The starting design is an 86-residue minibinder set against TusD, a sulfur transfer complex subunit from Candidatus Lokiarchaeota.

Target: MKIGFAVMTEFLKYQQIYSLLKLIEAAKAKNHQITGIFFFGTGVLNIKKGAHLGKSTKNIPLELENLHDIPKYACQTWADNYAIFPEDTIQGLEITGLGELSNITKESDKMIFFGAHA

Starting design: MSSKERLRELAREKPILFLLASPESARRAMKEVYGVDAPFQSLDASDPEDRARAVAALKRFLPDIVDDDELAEELVDDRIVNVPRN

Here is the predicted structure of the unmutated complex.
């Protein structure tokens, strides 16, 4: 099965990223394909190189970077809003537009959005 | 065709599940990203009955990946799960 992910606003709490990482690991263990991860809204903050929230928090940008076999994209508009330029992002991350989210959605059998609380 | 128009067409055909999104947030995301109003069954995992349904819904959505209750419980813990009604 092919699964695509979108990561939206308010995903600054690293526990949601842990859910994404666990699901990716489970899918790969069952030989499923992850088509890509698209970050937009405040979700683009997850791919800023070197960011972390204290010693008890894992290095989330590094964990995402280590997913070398999964294409990773961030929305250009939201990266601009946060002054995140290509040199500020983890390796293997492409700053792009909704055309790439469209490609991920088309290639995927199912999509999962990690979004905002009420 | 623009990227938004293409996304709108794809969203009518592709199953999408929202984790951690309120019904309003999920509806807004669908409208703003995919350009469609879509109904969702909202399951609040902080409520025990909704939690059991959210676990079951996630296992039905990803049956070959989320095949036990422990993984499903971790994925829905303290979250709103919105599943497509269709």
């Amino acid at each position: 099965m092919k699964i695509g992910f979108a990561v939206m606003t308010e995903f600054l709490k690293y526990q949601q990223i842990y859910s994404l990482l666990k699901l990716i690991e489970a899918a790969k263990a069952k030989n499923h394909q992850i088509t890509g991860i698209f970050f937009f809204g405040t979700g683009v903050l997850n791919i800023k190189k070197g960011a972390h929230l204290g010693k008890s928090t894992k290095n989330i940008p590094l964990e995402l970077e280590n997913l070398h076999d999964i294409p990773k994209y961030a929305c250009q508009t939201w990266a601009d809003n946060y002054a995140i330029f290509p040199e500020d992002t983890i390796q293997g991350l492409e700053i792009t537009g909704l055309g790439e989210l469209s490609n991920i959605t088309k290639e995927s059998d199912k999509m999962i959005f990690f979004g905002a609380h009420a | 065709m623009s990227s938004k128009e293409r996304l709108r067409e794809l969203a009518r055909e592709k199953p999408i599940l929202f984790l951690l999104a309120s019904p309003e947030s999920a509806r807004r995301a669908m409208k703003e990203v995919y350009g469609v109003d879509a109904p969702f069954q909202s399951l609040d995992a902080s409520d025990p009955e909704d939690r059991a349904r959210a676990v079951a819904a996630l296992k039905r959505f990803l049956p070959d990946i989320v095949d036990d209750d422990e993984l499903a419980e971790e994925l829905v813990d303290d979250r709103i799960v919105n599943v497509p009604r269709n």

The binder's strand 1 pairs with the target strand running from M111 to F113. On one side, binder helices 1 and 2 cover target L98 to K106 and F40. On the other, helix 3, the following loop and helix 4 reach target I112 and the helix carrying K22 to K30. All structures and binding changes here are computational predictions, not experimental observations.

## Mutant 1

We begin with K14->Y/F61->R. Binder K14 lies against target T105 and K106 and hydrogen-bonds to the backbone of K106 and S108, while F61 rests on target K110 and I112. The model suggests that the pair leaves affinity far lower than before. No reliable pose emerges, so contacts cannot explain the loss, though arginine beside a target lysine is plausibly unfavorable. The starting sequence remains the working design.

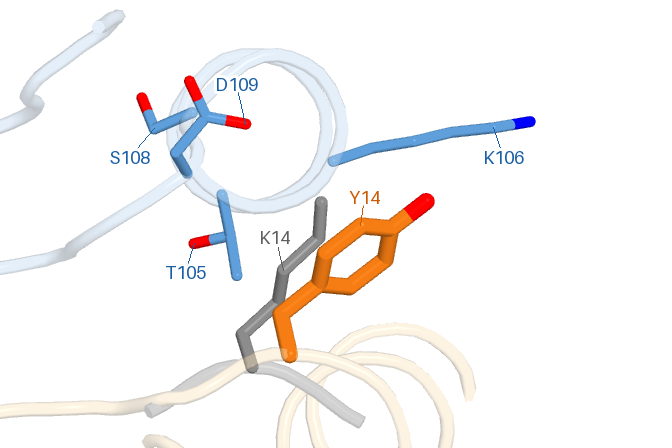
K14->Y near target T105, K106, S108 and D109, with the old side chain gray, the new one orange and target residues blue. Only one of the repeated predictions is pictured each time, with dashes for its possible hydrogen bonds; some don't hold up in repeat predictions, and the text doesn't count them.

## Mutant 2

K14->Y/F18->M replaces the same lysine and a binder ring lying on target F113. Predicted binding is preserved, and the working design stands. Y14 finds no stable partner, while M18 makes backbone hydrogen bonds to target M111 and F113, hinting at a shifted strand. Since tyrosine is tolerated here, F61->R becomes the likelier cause of the previous loss.

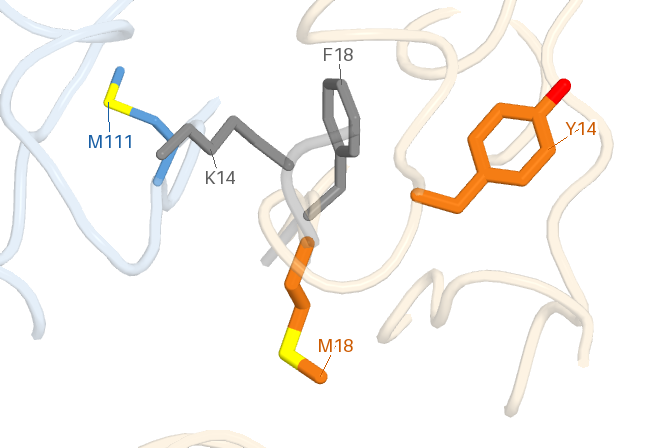
K14->Y/F18->M near target M111, with the old binder superposed on the new pose.

## Mutant 3

L10->I/F61->L alters binder L10, which touches target S102, T105 and K106, and the ring on target K110 and I112. Computed affinity is severely compromised, so neither is kept. I10 loses S102, and L61 retains only the backbone hydrogen bond to K110. Leucine may lack the breadth to cover this patch, although I10 could contribute too.

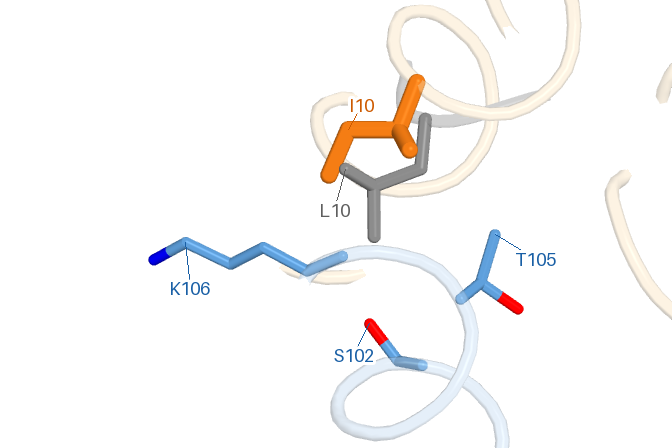
L10->I beside target S102, T105 and K106.

## Mutant 4

In helix 4, E74->K/L75->M changes the binder's salt-bridge partner for target K22 and a leucine on target S19 and L23. The predicted consequence is weakened binding, and the pair is dropped. K74 only grazes the target, and M75 keeps L23 alone. Exchanging an attractive charge for a repulsive one is the likely cost.

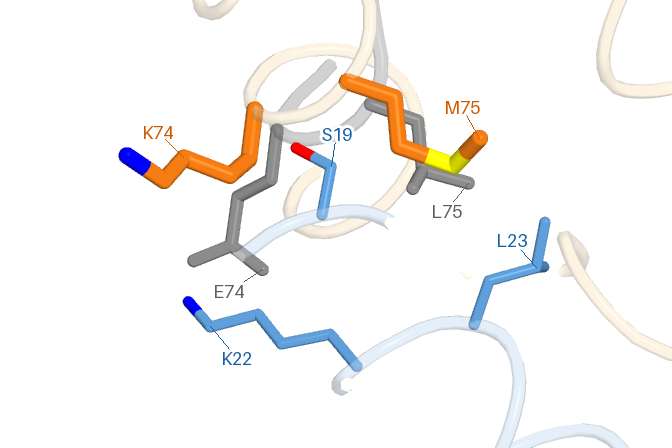
E74->K/L75->M beside target S19, K22 and L23.

## Mutant 5

L19->I/V33->I involves binder L19, which pairs with the target strand and touches its I112 and F114, and V33, which meets target F40. The change increases modelled affinity, and both substitutions enter the working design. I19 loses I112 but keeps the backbone bonds, while I33 now also reaches target L101 and F113. Better filling of that hydrophobic hollow could explain the gain, as could isoleucine's preference for strands.

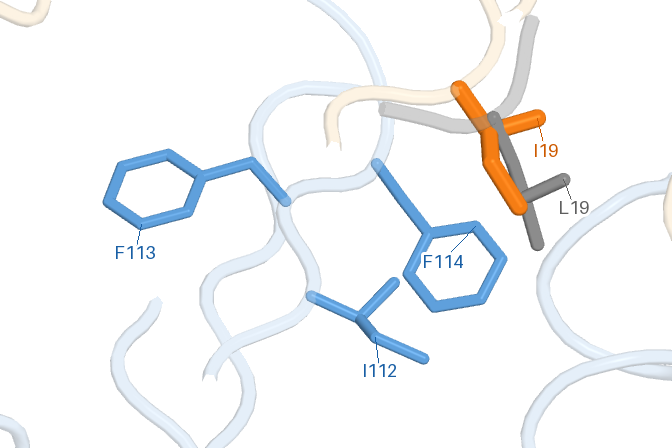
L19->I against target I112, F113 and F114.

## Mutant 6

K4->R/S25->T concerns marginal binder positions: K4 now has no lasting target contact, and S25 just brushes target A116 and H117. The model puts affinity lower than before, so we keep neither. R4 also finds no partner, and T25 settles on A116. These contacts do not account for the decline.

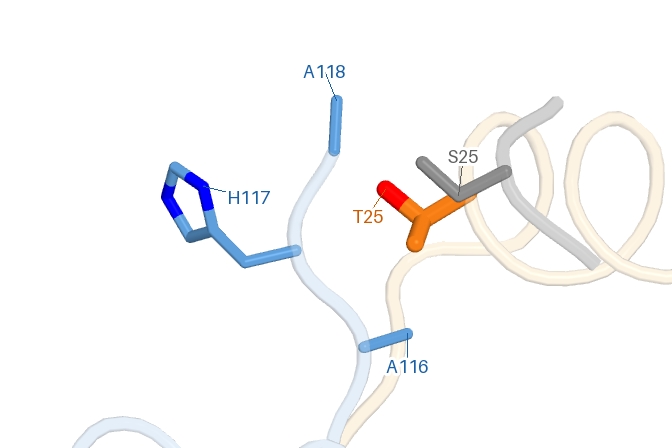
S25->T near target A116, H117 and A118.

## Mutant 7

S25->D/I33->F changes that serine again, along with the binder isoleucine on target F40, L101 and F113. Binding is predicted to be badly impaired, and the working design is unchanged. D25 hardly meets the target, while F33 trades L101 for target L98. The ring may be too bulky to sit where isoleucine does.

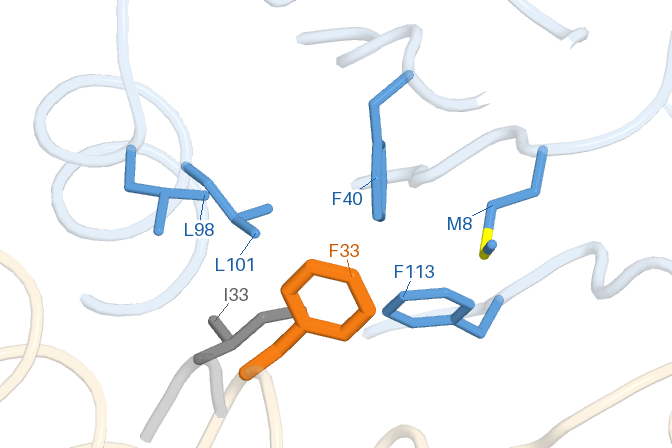
I33->F among target M8, F40, L98, L101 and F113.

## Mutant 8

L62->I/L75->A alters binder L62, nestled among target I3, L23 and I112, and L75, on target S19 and L23. Expected affinity is compromised, and both are discarded. I62 leaves its pocket for target M1, and A75 is nearly out of reach. Either loss of hydrophobic packing could be responsible.

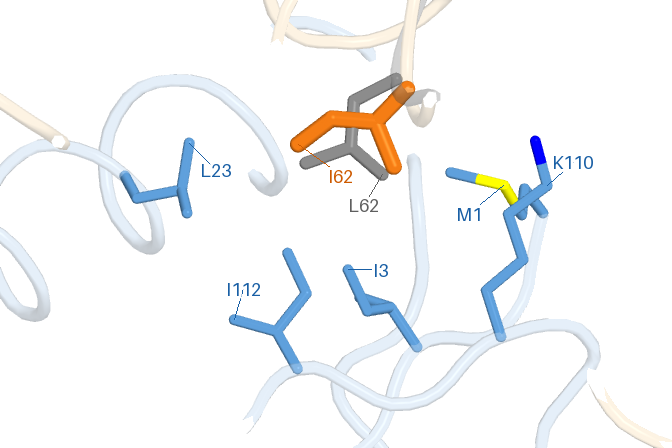
L62->I near target M1, I3, L23, K110 and I112.

## Mutant 9

L20->G/S25->D removes a binder side chain lying on target Y14 and Q16 and revisits the serine near target A116 and H117. The computed result is strengthened binding, and both join the working design. Neither new residue makes much contact, but binder I19 regains target I112. Glycine may let the end of the strand settle more comfortably. The tolerance of D25 also points toward F33 as the problem in mutant 7.

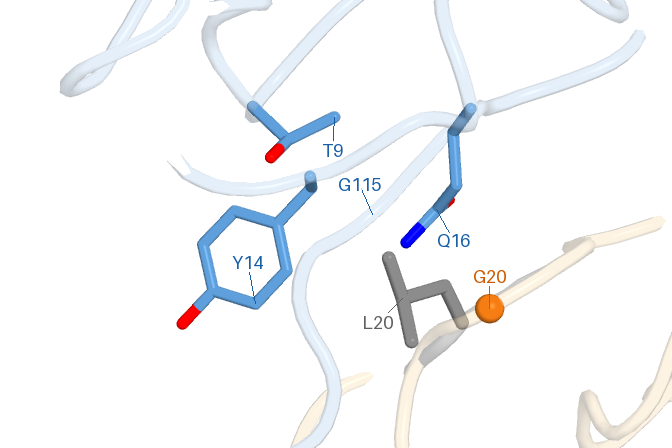
L20->G near target T9, Y14, Q16 and G115.

## Mutant 10

P63->I/E74->K replaces a binder proline skimming target M1 and K110, and the glutamate paired with target K22. Predicted affinity decreases, so the pair is set aside. K74 has no steady partner, I63 just grazes target K30, and binder L62 loses target I3 and L23. Charge reversal probably costs again, and the proline may help position L62.

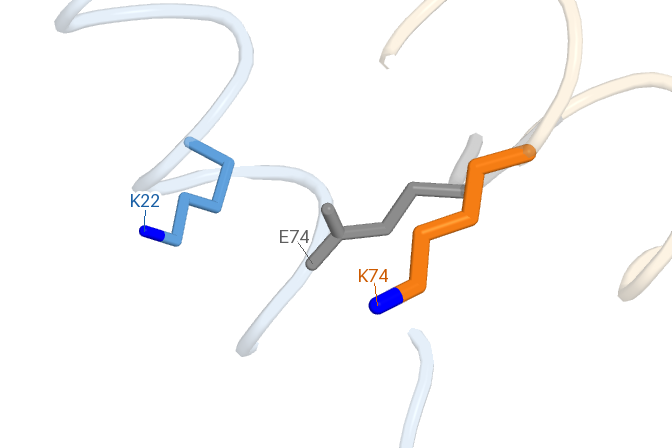
E74->K beside target K22.

## Mutant 11

Y34->L/L62->T changes binder Y34, which hydrogen-bonds to target T105 and leans on F113, and the leucine among target I3, L23 and I112. The model leaves affinity lower, and neither is retained. L34 keeps F113 but cannot make the hydrogen bond, while T62 scarcely reaches its pocket. Threonine is probably too short and polar there, though the two effects cannot be separated.

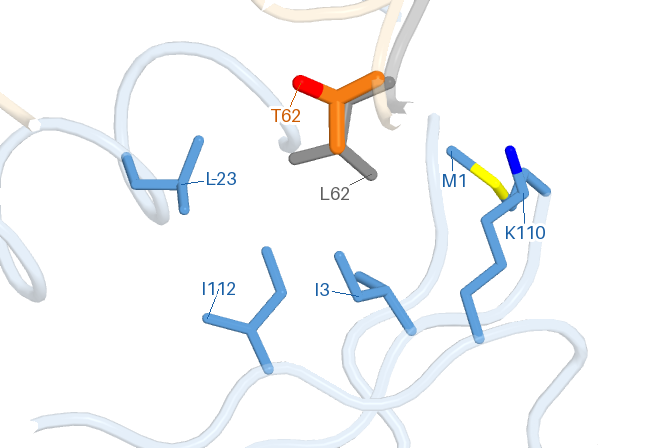
L62->T near target M1, I3, L23, K110 and I112.

## Mutant 12

R6->N/P15->N replaces binder R6, now hydrogen-bonded to target S102 and N103, and P15, which touches target K110 and pairs with the M111 backbone. Modelled binding is preserved, so the working design stays. N6 loses contact and binder K14 gives up its hydrogen bonds, but N15 keeps the proline's contacts and adds a hydrogen bond to K110. Gains and losses may cancel.

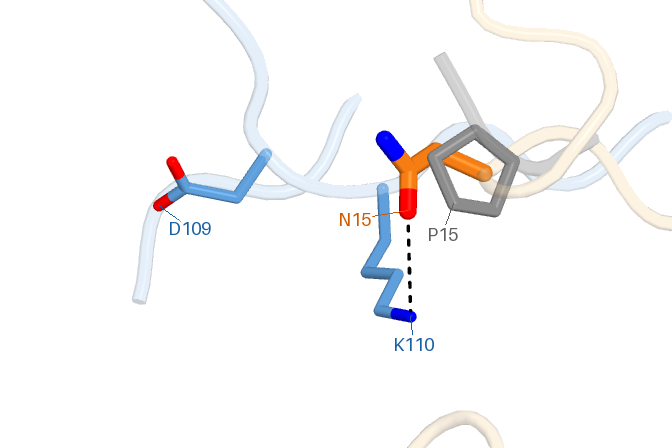
P15->N beside target D109 and K110.

## Mutant 13

P15->N/F61->A combines that proline substitution with removal of the binder ring on target K110 and I112. Computed affinity is compromised, and the mutant is dropped. Both new residues make only glancing contact. Because N15 was tolerated in mutant 12, the missing ring is the likelier cause.

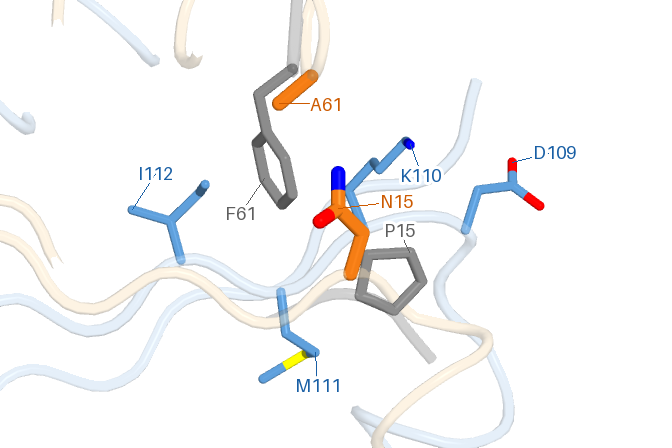
P15->N/F61->A near target D109, K110, M111 and I112.

## Mutant 14

I19->D/I33->W changes the binder's strand isoleucine, on target I112 and F114, and its helix 2 isoleucine, on target F40 and F113. Weakened binding is predicted, and neither is adopted. D19 keeps the backbone pairing but loses I112, while W33 trades F113 for target L98. A charge on a hydrophobic surface and another oversized ring are both plausible penalties.

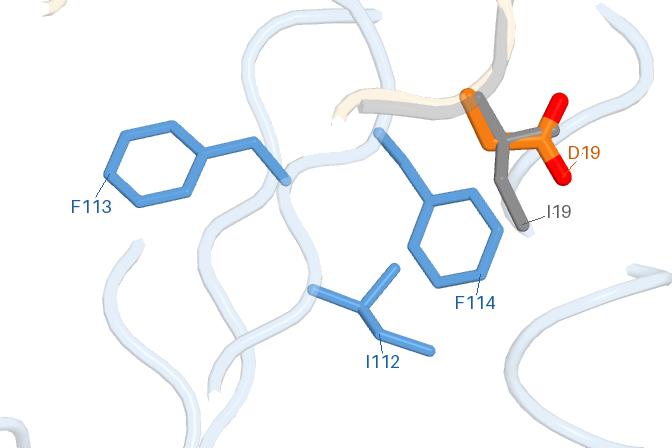
I19->D against target I112, F113 and F114.

## Mutant 15

L62->Y/R79->K alters the binder leucine among target I3, L23 and I112, and an arginine resting on target Q16. The change lowers expected affinity and is not kept. K79 still meets Q16, while Y62 adds target M1 and K110 but loses L23. Like isoleucine and threonine, tyrosine misses L23, suggesting that leucine's shape matters.

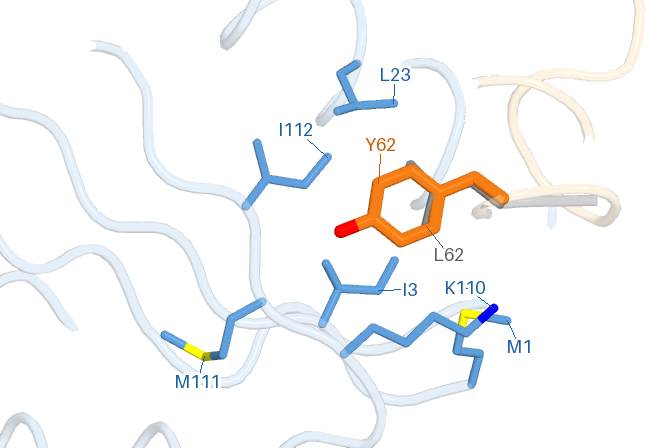
L62->Y among target M1, I3, L23, K110, M111 and I112.

## Mutant 16

L7->M/R79->G replaces binder L7, on target L98 and S102, and the arginine on target Q16. The model places affinity higher than before, and both pass into the working design. M7 keeps only S102 and G79 has no steady contact, but binder D78 gains a backbone hydrogen bond with Q16, L71 reaches target L23 and F18 reaches target A116. Glycine may let helix 4 reseat, although neither substitution is tested alone.

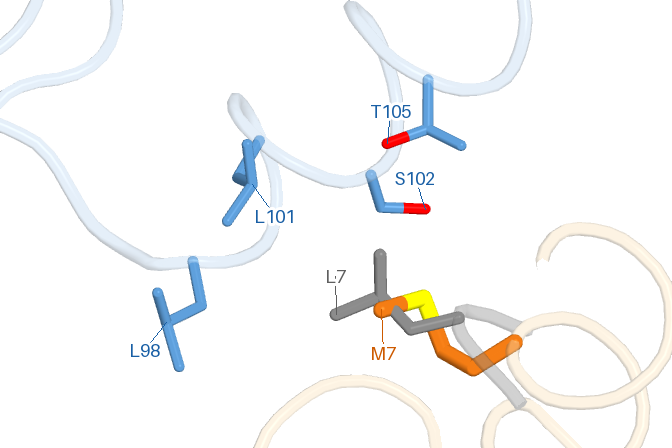
L7->M near target L98, L101, S102 and T105.

## Mutant 17

K14->N/L75->F changes the binder lysine bonded to the target backbone at K106 and S108, and L75, which now sits on target F114. Predicted binding is impaired, so the working design holds. F75 adds target S19 and L23, but N14 loses contact and binder helix 1 rearranges its contacts. Since Y14 also lost contact without a net penalty, crowding by F75 is possible, but the cause is unclear.

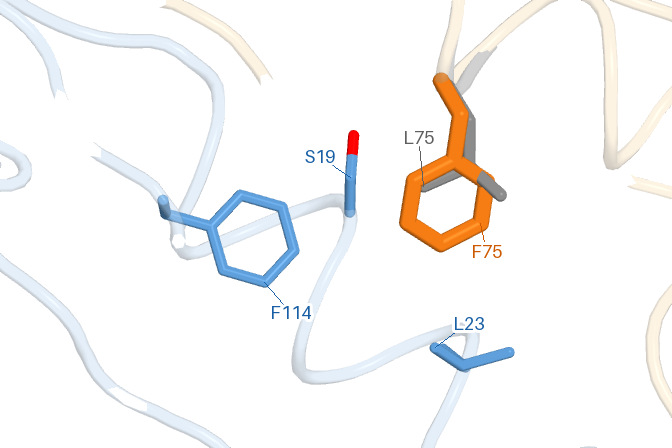
L75->F against target S19, L23 and F114.

## Mutant 18

I65->V/L71->P alters binder I65, on target A26, A27 and H32, and L71, on target L23. Modelled affinity is sharply compromised, and both are rejected. V65 keeps the same partners, whereas P71 loses contact. Proline lacks a backbone NH and probably distorts helix 4 as well.

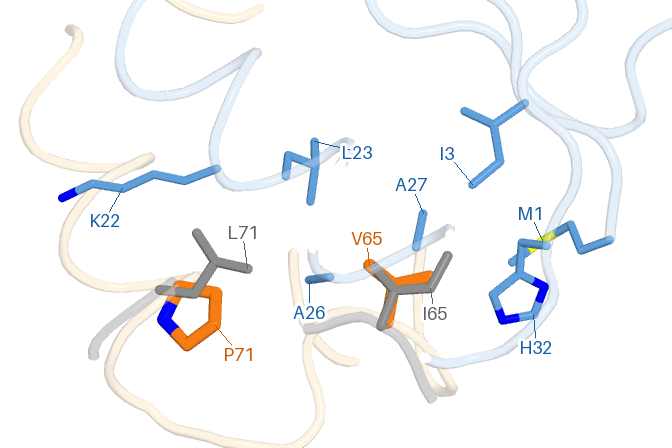
I65->V/L71->P near target M1, I3, K22, L23, A26, A27 and H32.

## Mutant 19

F61->A/I65->V removes the binder ring from target K110 and I112 and shortens the isoleucine on target A26, A27 and H32. The computed outcome is weakened binding, and neither is carried forward. V65 adds target L23, but A61 keeps only its backbone bond and binder L62 loses target I3 and L23. The ring may help seat the neighboring loop.

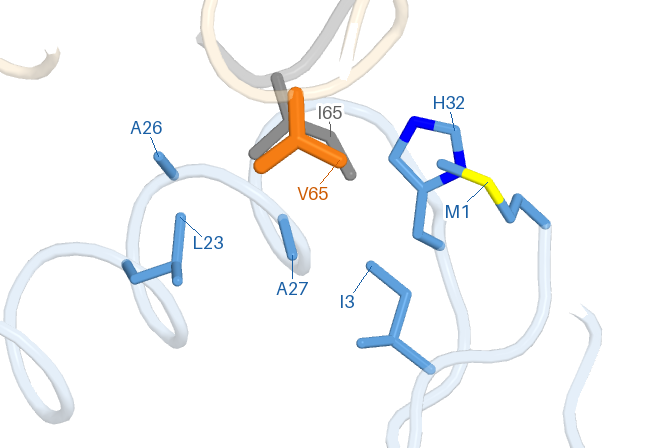
I65->V near target M1, I3, L23, A26, A27 and H32.

## What the target wants

The best design overall is mutant 16, carrying L7->M/L19->I/L20->G/S25->D/V33->I/R79->G. Its interface is confidently modelled, and it is predicted to bind far better than the start.

Final design: MSSKERMRELAREKPILFIGASPEDARRAMKEIYGVDAPFQSLDASDPEDRARAVAALKRFLPDIVDDDELAEELVDDGIVNVPRN

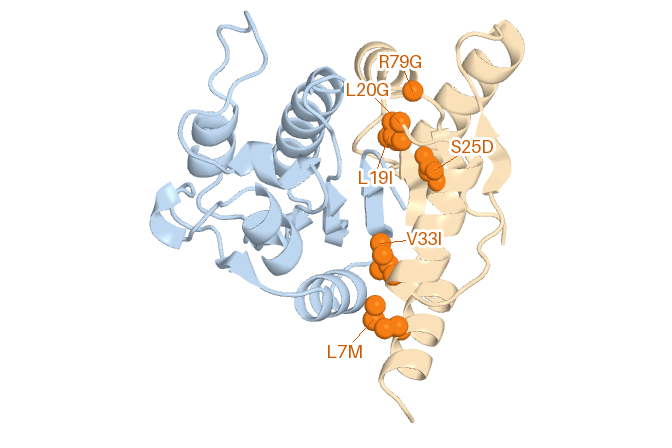
The final complex, with the target pale blue, the binder pale orange and side chains that differ from the start as orange spheres.

The predictions favor a binder strand, positions 15 to 19, paired with the target backbone from M111 to G115 and flanked by well-fitted hydrophobic side chains. That means isoleucine at binder 19 over target F114, isoleucine at 33 against target F40, L101 and F113, phenylalanine at 61 over target K110 and I112, and leucine at 62 among target I3, L23 and I112. Binder I65, L71 and L75 extend this surface.

Around it, the predictions favor keeping binder E74 opposite target K22 and Y34 bonded to target T105. Binder D67 also pairs with target K30, though it is never varied. Glycines at binder 20 and 79 accompany predicted gains despite making little contact, perhaps by letting their neighbors settle.

The modelled losses argue against replacing binder F61 or L62, and against aromatic bulk at 33, aspartate at 19, lysine at 74 and proline within helix 4. Because every mutant carries two substitutions, these preferences are inferences, firmest where several variants agree, as at 61 and 62.